An arginine on a surface loop, between a proline and an aspartate, is the landmark of this binding site, which also includes a tryptophan, a histidine and arginines on helices. The target is a methylated-DNA-[protein]-cysteine S-methyltransferase DNA binding domain-containing protein from Gammaproteobacteria, and the binder is an antibody Fv. Every structure and binding outcome here comes from prediction rather than experiment.

Target sequence: MTDRTVFYQTLAGIPQGYYTSYGRLADLCGVHVRQVQAWLRTLPRDTELPWFRIINSQRKITEHPGAPRQYQRLAEEGLIPDDRGRFPLDRYWPTSAPAGQNIKETQVRS

Starting design: VH: QVQLKQSGPGLVQPGGSLSITCTVSGFSLTSYDVHWVRQSPGKGLEWLGVITDLGSTAYNTPFTSRLSINKDNSKSQVFFKMNSLQSNDTAIYYCARDNGPIYYNIDYWGQGTLVTVSA VL: DIQMTQSPVILSVSPGERVSFSCRASQSIDDVLHWYQQRTNGSPRLLIKYADILESGIPSRFSGSGSGTDFTLSINSVESEDIADYYCQQGDGTKATFGAGTKLELK

Structure prediction before any mutation:
């Protein structure tokens, strides 16, 4: 009940021009990734929630029926993948991930 | 009310072309995808392709060379055209709406168009 | 392509009995499995979406279960209006694929 409300609020809170992963969204919502996946796929077509801002942990769009629409919606926000299909690391939200101590310093380039 | 109404039945000679118009109401073609599926006694339900809200298309592999799906958003019409029909293309052809932004989730179907390819 | 196998081909039951339809996918499709009813001379009608979610307006005697590769549609008390063909369809792949169907008939 409250878990699904937290999911809606968290999803809606991903800023335009940014994206996150299924795993990070699950962490932010305090649920298993399978629950986030189930909630995303049952969203109605007319949703205003930014479902398209969720990609995999490798920063790629997973092959699925809505992938062309997802590419288009992200491109409209200035998010273009590289030639390997990876989206820009500096747009991976939140830009300051929760504490993971030493590894965070080596991942930050800007 | 969501409705998909299809143009009437067709008789096609071998090697001929098939055209079906799907007129939709109760939703906008700028907001929903439309699939085409056919049904025959030999192969059952067979997915043919989809046209998205943005106008892009995907076709099932056996049909890529002879199938064309187009639409006119302002007229609420989707156009299905298939060339080079043979007797095994005899089927009921459906247009159907997709309600899923991520995965296919077909929810409303047209009434079907019977297409007979004479031997 | 993802193949969908339905069994049995025909189910014959008495009114009021519980009936179950089986659908198997050739690879995992998580829960992206939909069930359709088709009455004679009718178009397919969505009953269950995403394995276990009842479509609006569908009677509560219908239910679905399963995930991965094995899925079940159940009618807990069959009524005469339930005489139809039943199809499963996967929506996980870039191509939709359907099972061959199960015919429900009353004794």
């Amino acid at each position: 009940m409250t878990d699904r409300t937290v999911f809606y609020q968290t999803l809606a809170g991903i800023p335009q021009g940014y994206y996150t992963s299924y795993g990070r969204l699950a962490d932010l919502c305090g649920v298993h990734v399978r629950q986030v996946q189930a909630w995303l796929r049952t969203l109605p077509r007319d949703t205003e929630l930014p479902w398209f801002r969720i990609i995999n942990s490798q920063r790629k769009i997973t092959e699925h029926p809505g992938a062309p629409r997802q590419y288009q919606r992200l491109a409209e926000e200035g998010l273009i993948p590289d030639d390997r299909g990876r989206f820009p690391l500096d747009r991976y939200w939140p830009t300051s991930a929760p504490a993971g101590q030493n590894i965070k310093e080596t991942q930050v380039r800007s | 009310q969501v409705q998909l109404k299809q143009s009437g039945p067709g008789l096609v000679q071998p090697g001929g072309s098939l055209s079906i118009t799907c007129t939709v109401s109760g939703f906008s073609l700028t907001s929903y995808d439309v699939h085409w599926v056919r049904q025959s006694p030999g192969k059952g339900l067979e997915w043919l392709g989809v046209i998205t809200d943005l106008g892009s298309t995907a076709y099932n592999t056996p049909f890529t060379s002879r199938l064309s799906i187009n639409k006119d958003n302002s007229k609420s019409q989707v156009f299905f055209k298939m060339n080079s029909l043979q007797s095994n293309d005899t089927a009921i052809y459906y247009c159907a709406r997709d309600n899923g932004p991520i995965y296919y989730n077909i929810d409303y179907w047209g009434q079907g168009t019977l297409v007979t390819v004479s031997a | 392509d993802i193949q969908m196998t339905q069994s049995p081909v025909i189910l014959s039951v008495s009114p009021g009995e519980r009936v179950s339809f089986s659908c198997r996918a050739s690879q995992s499709i998580d829960d992206v499995l939909h069930w359709y009813q088709q009455r004679t001379n009718g178009s397919p009608r969505l009953l269950i979406k995403y394995a276990d979610i009842l479509e609006s307006g569908i009677p509560s005697r219908f239910s679905g279960s399963g995930s991965g590769t094995d899925f079940t549609l159940s009618i807990n008390s069959v009524e005469s209006e339930d005489i139809a063909d039943y199809y499963c369809q996967q929506g996980d792949g870039t191509k939709a694929t359907f099972g061959a169907g199960t015919k429900l008939e009353l004794k």

Numbering is sequential along each chain. Antibody residues are marked VH or VL; unmarked ones, like the landmark R45, belong to the target. The starting design is the first running best.

What happens with VH I102V and VH Y104K, both in CDR-H3? The variant comes out far behind in the prediction. VH I102 lies against L40, W51 and H64, and VH Y104 rests on P65, but with the changes no reliable complex forms. Valine may fill too little space, and lysine brings positive charge to an arginine-rich surface.

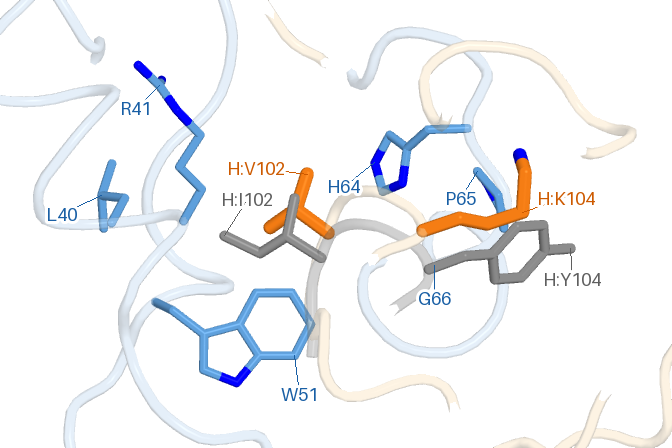
VH I102V and VH Y104K near L40, W51, H64 and P65, with old side chains gray, new ones orange and target residues blue. Only one of the repeated predictions is pictured each time, with dashes for its possible hydrogen bonds; the discussion ignores those that don't recur across predictions.

How do VH Y32V and VH D33N fare in CDR-H1? They are expected to hurt badly, and the binding mode becomes uncertain. Originally, VH Y32 leans on R45 while VH D33 forms salt bridges with R45 and R69. Asparagine keeps aspartate's shape without its charge, a plausible cost, though the ring is lost too.

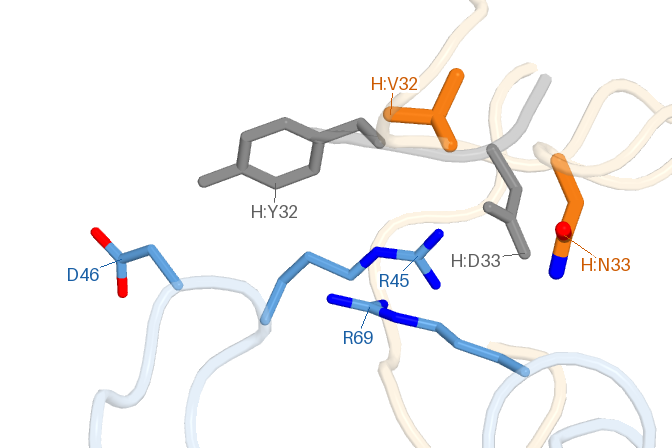
VH D33N and VH Y32V beside R45, D46 and R69.

What about VH Y103D with VL G91K in CDR-L3? The prediction is about level, so the running best stays. Aspartate only grazes R41, H64 and P65, which the tyrosine covered. Meanwhile, the lysine settles against P65, and VL D31 trades packing on R41 for a salt bridge with R34. Gains may offset losses.

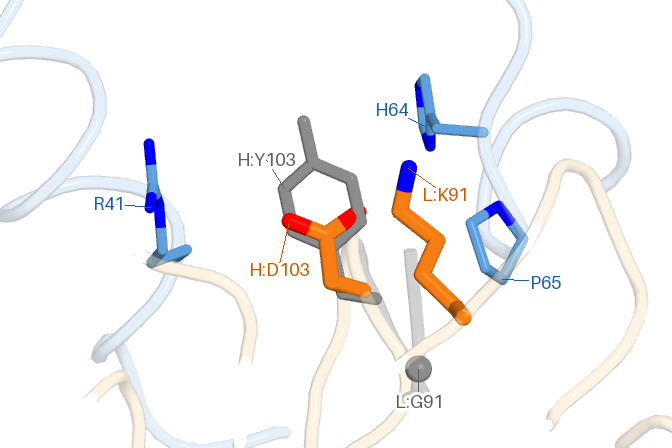
VH Y103D and VL G91K with R41, H64 and P65.

Suppose VH Y32M is paired with VL Y50R in CDR-L2? This falls far behind in the prediction, without a dependable placement. The original tyrosines rest on arginines: VH Y32 on R45, and VL Y50 on R41 as well as T42. Both rings disappear, and the new arginine may repel R41.

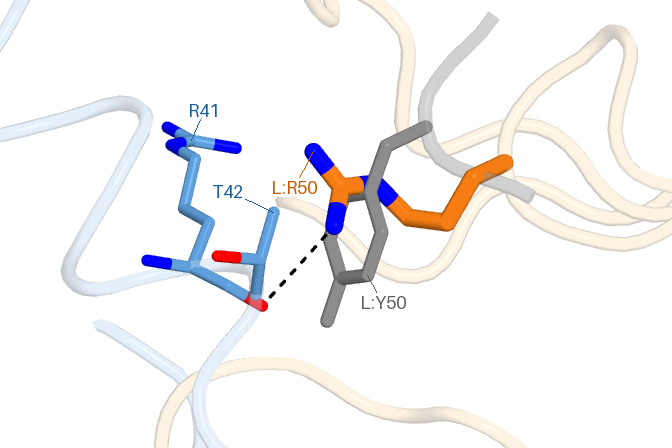
VL Y50R next to R41 and T42.

What follows from VH D98N and VH Y103M? A large predicted setback, with no trustworthy complex. VH D98 only brushes R45, and VH Y103 has already been replaced once without a net loss, so the old contacts do not explain this result.

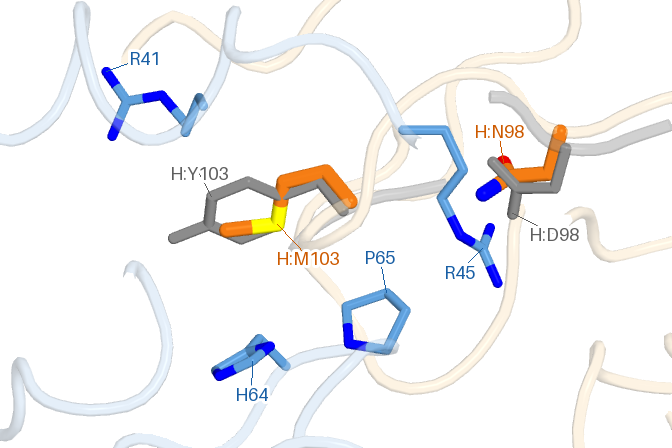
VH Y103M and VH D98N with R41, R45, H64 and P65.

How does the site respond to VH P101W and VL Y50Q? The pair is expected to hurt greatly, and no clear docking emerges. VH P101 nestles against R45 and W51, where tryptophan is probably too bulky. Glutamine also removes the ring that covers R41 and T42, so either change could be responsible.

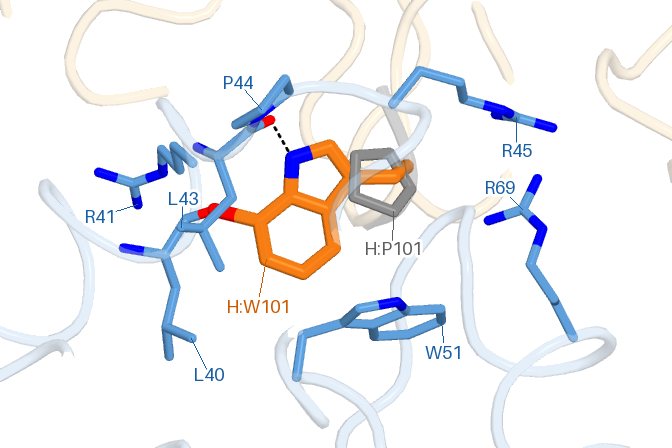
VH P101W among L43, R45, W51 and R69.

And VH G100Q together with VL V32E in CDR-L1? The variant lands far behind in the prediction, its position unresolved. VH G100 skims R45 and R69, and VL V32 skims R41. Such light contacts explain little, although a glycine may leave room that a side chain would crowd.

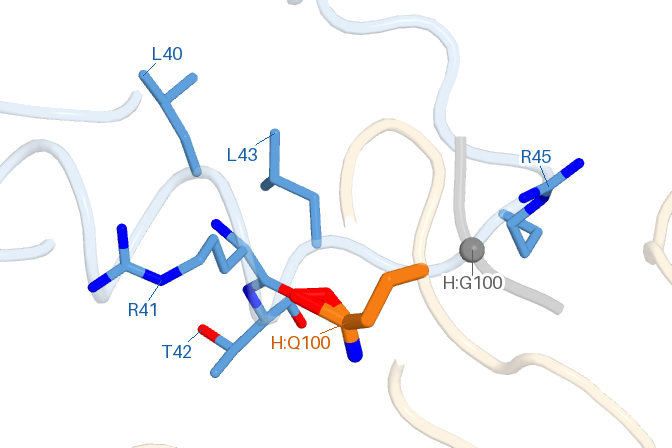
VH G100Q near L43 and R45.

What do VH S31N and VH D53R do? They are expected to hurt severely, leaving no credible complex. VH S31 just reaches R45, whereas VH D53 in CDR-H2 forms a salt bridge with R69. Reversing that charge likely turns attraction into repulsion.

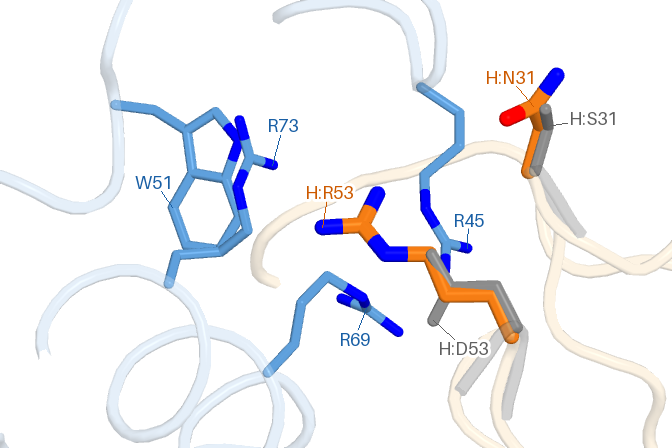
VH D53R and VH S31N, laid onto the earlier design's pose, with R45, R69 and R73.

Where do VH L54R and VH N99S leave the design? Behind in the prediction, with an uncertain binding mode. VH L54 sits against Q72, and the backbone of VH N99 hydrogen-bonds to that of R45. Arginine may be unwelcome beside R73, while serine could alter the loop's shape.

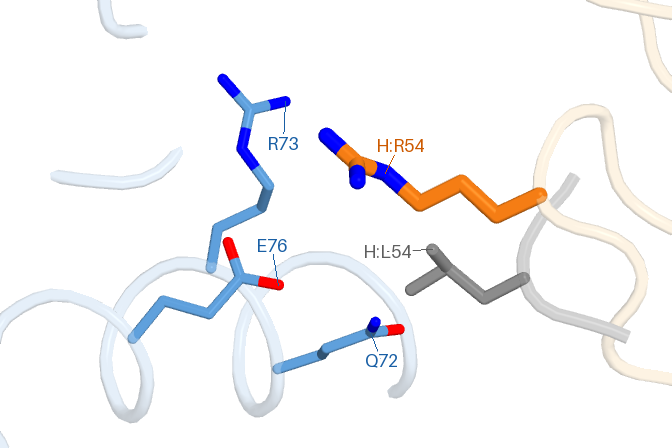
VH L54R facing Q72, R73 and E76.

What comes of VH P101V and VL T94I? This variant comes out ahead in the prediction and becomes the running best. Valine keeps proline's contacts with R45, W51 and R69 and also reaches L43. Isoleucine extends threonine's packing from E63 to H64. Modest additions of nonpolar surface seem to suit the site, though neither is tested alone.

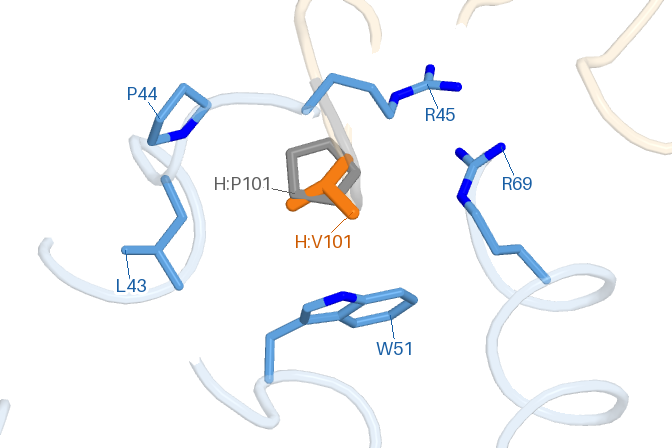
VH P101V with L43, R45, W51 and R69.

From there, what is the effect of VH I102M and VL Y50F? They are expected to help, and both are carried forward. Methionine keeps the packing on L40, W51 and H64 and the backbone hydrogen bonds to H64 and G66, perhaps fitting more comfortably through its flexibility. Phenylalanine still covers R41 and T42 but gives up the hydrogen bond to R41's backbone, so the hydroxyl looks dispensable. VL D31 loses packing on R41, and VL I94 on E63; the contacts alone do not explain the gain.

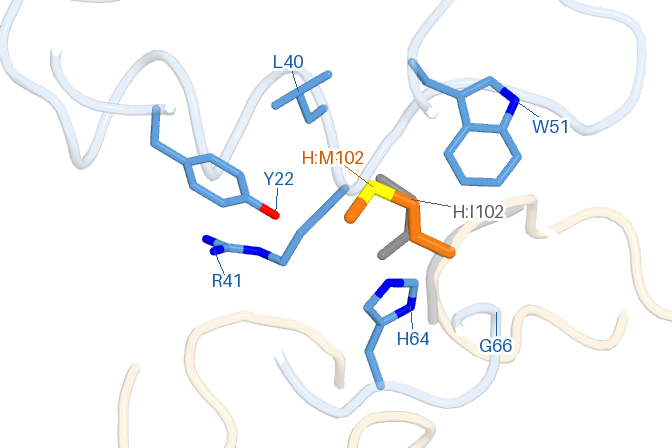
VH I102M among Y22, L40, W51 and H64.

How do VH L54S and VH G100A compare? They trail the running best by a wide margin in the prediction. Serine hardly reaches Q72, and alanine lacks the backbone hydrogen bond that VH G100 now makes to R45. VH V101 also slips off L43, and VL D30 off R41. Even a methyl group may displace this loop, though the serine could contribute.

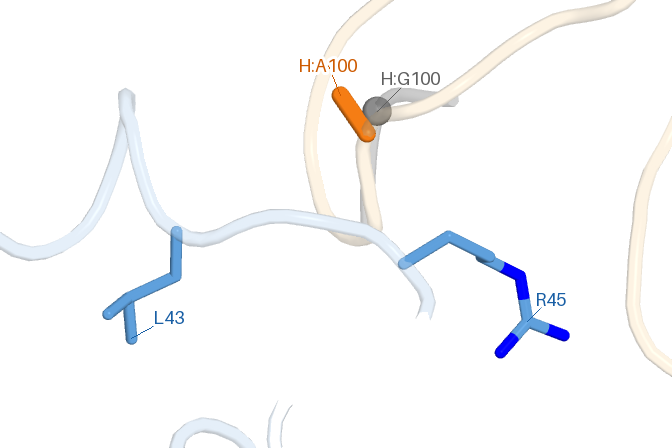
VH G100A beside L43 and R45.

What if VH N99G accompanies VH M102I, a return to isoleucine? The variant comes out behind in the prediction. Isoleucine makes the same contacts as methionine, but glycine loses the backbone hydrogen bond to R45. VH D98 picks up a bond to R45, and VL I94 packs on H64, apparently without compensating. Glycine may loosen the loop, though the reversal could also matter.

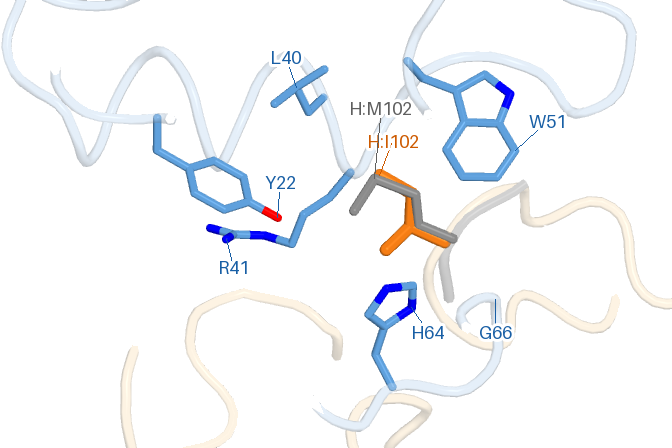
VH M102I with Y22, L40, W51 and H64.

How does VH Y32M perform alongside VH D33S? The combination is expected to hurt considerably. Methionine still rests on R45, but serine forms neither of aspartate's salt bridges, and VH N99 loses its backbone bond to R45. VH L54 gains packing on R69. The missing charge is the likeliest cause, consistent with the VH D33N variant.

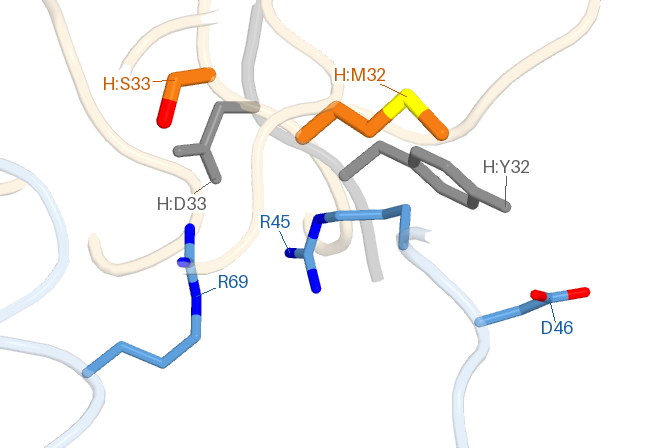
VH D33S and VH Y32M near R45, D46 and R69.

What is the result of VH D98P and VH V101F? The prediction puts them far behind, with no convincing complex. VH V101 fits against L43, R45 and W51, and phenylalanine, like tryptophan earlier, may overfill that space. VH D98 has little target contact, but proline could distort CDR-H3.

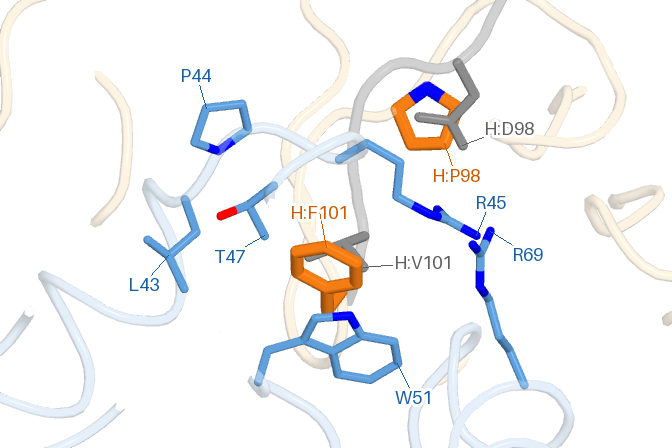
VH V101F and VH D98P with L43, R45, W51 and R69.

And if VH T52D joins VH N99G? A large loss is predicted. Threonine has no lasting target contact, and aspartate merely brushes P68. Glycine again loses the backbone bond to R45, while VH D98 gains one and VL I94 regains E63. The repetition casts suspicion on VH N99G without isolating it.

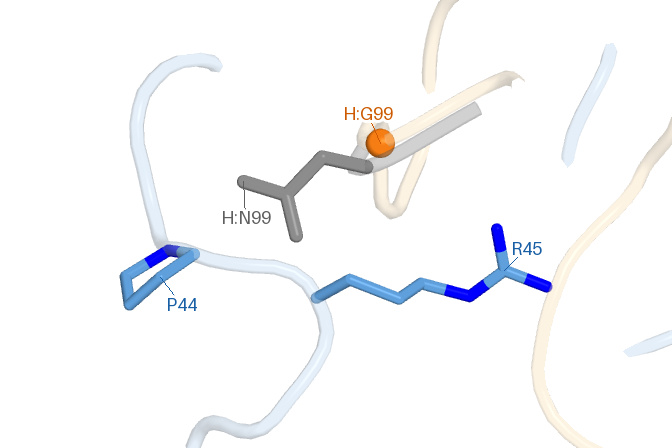
VH N99G next to P44 and R45.

What do VH S31G and VH D98V bring? The variant comes out ahead in the prediction and takes over as the running best. Glycine keeps the backbone hydrogen bond that serine now makes to R45, and valine has no lasting target contact. The effects appear indirect: VH N99 bonds to R45's backbone through its side chain instead of its own backbone, and VH Y104 gains a hydrogen bond to R69. VH L54 leaves Q72, and VH G100 loses its bond to R45, so neither contact seems essential.

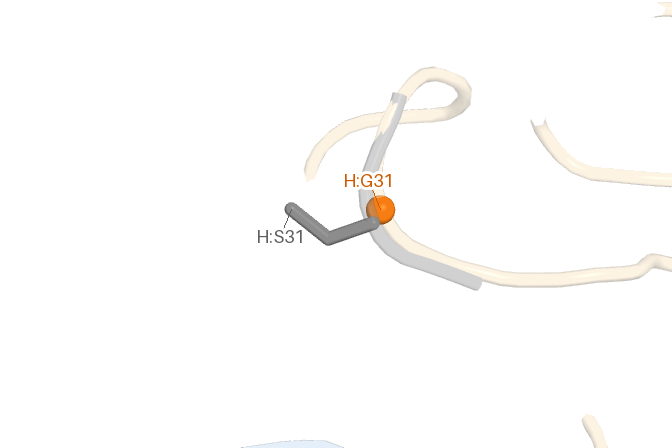
VH S31G, with no target residue close enough to be drawn.

That variant is the overall best, far ahead of the start in the prediction and with a confidently modelled interface. It carries VH S31G, VH D98V, VH P101V, VH I102M, VL Y50F and VL T94I.

Final design: VH: QVQLKQSGPGLVQPGGSLSITCTVSGFSLTGYDVHWVRQSPGKGLEWLGVITDLGSTAYNTPFTSRLSINKDNSKSQVFFKMNSLQSNDTAIYYCARVNGVMYYNIDYWGQGTLVTVSA VL: DIQMTQSPVILSVSPGERVSFSCRASQSIDDVLHWYQQRTNGSPRLLIKFADILESGIPSRFSGSGSGTDFTLSINSVESEDIADYYCQQGDGIKATFGAGTKLELK

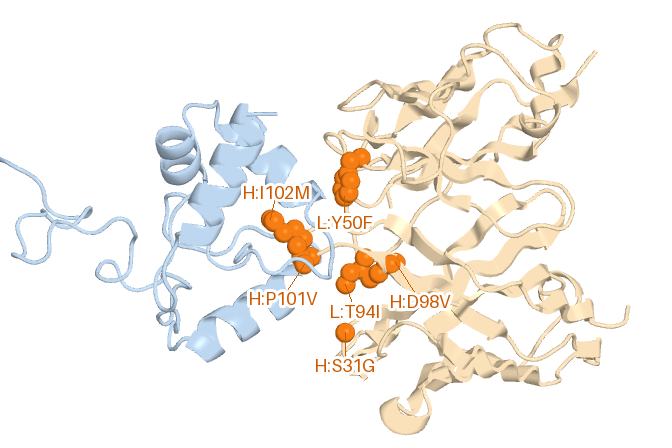
The whole final complex, with the target pale blue, the binder pale orange and side chains that differ from the start as orange spheres.

The predictions favor a binder that meets R45 and R69 with aspartates at VH 33 and VH 53, backed by tyrosine at VH 32 and asparagine at VH 99. They favor glycine at VH 100, a compact valine at VH 101 against L43, R45 and W51, and methionine at VH 102 against L40, W51 and H64. Rings complete the interface: VL F50 over R41 and T42, and VH Y103 and VH Y104 around P65, with VL D31 pairing with R41.

They disfavor losing the charge at VH 33, placing arginine at VH 53, VH 54 or VL 50, crowding VH 101 with a large aromatic, and replacing VH N99 or VH G100. Because every variant pairs its changes, each of these preferences remains an inference.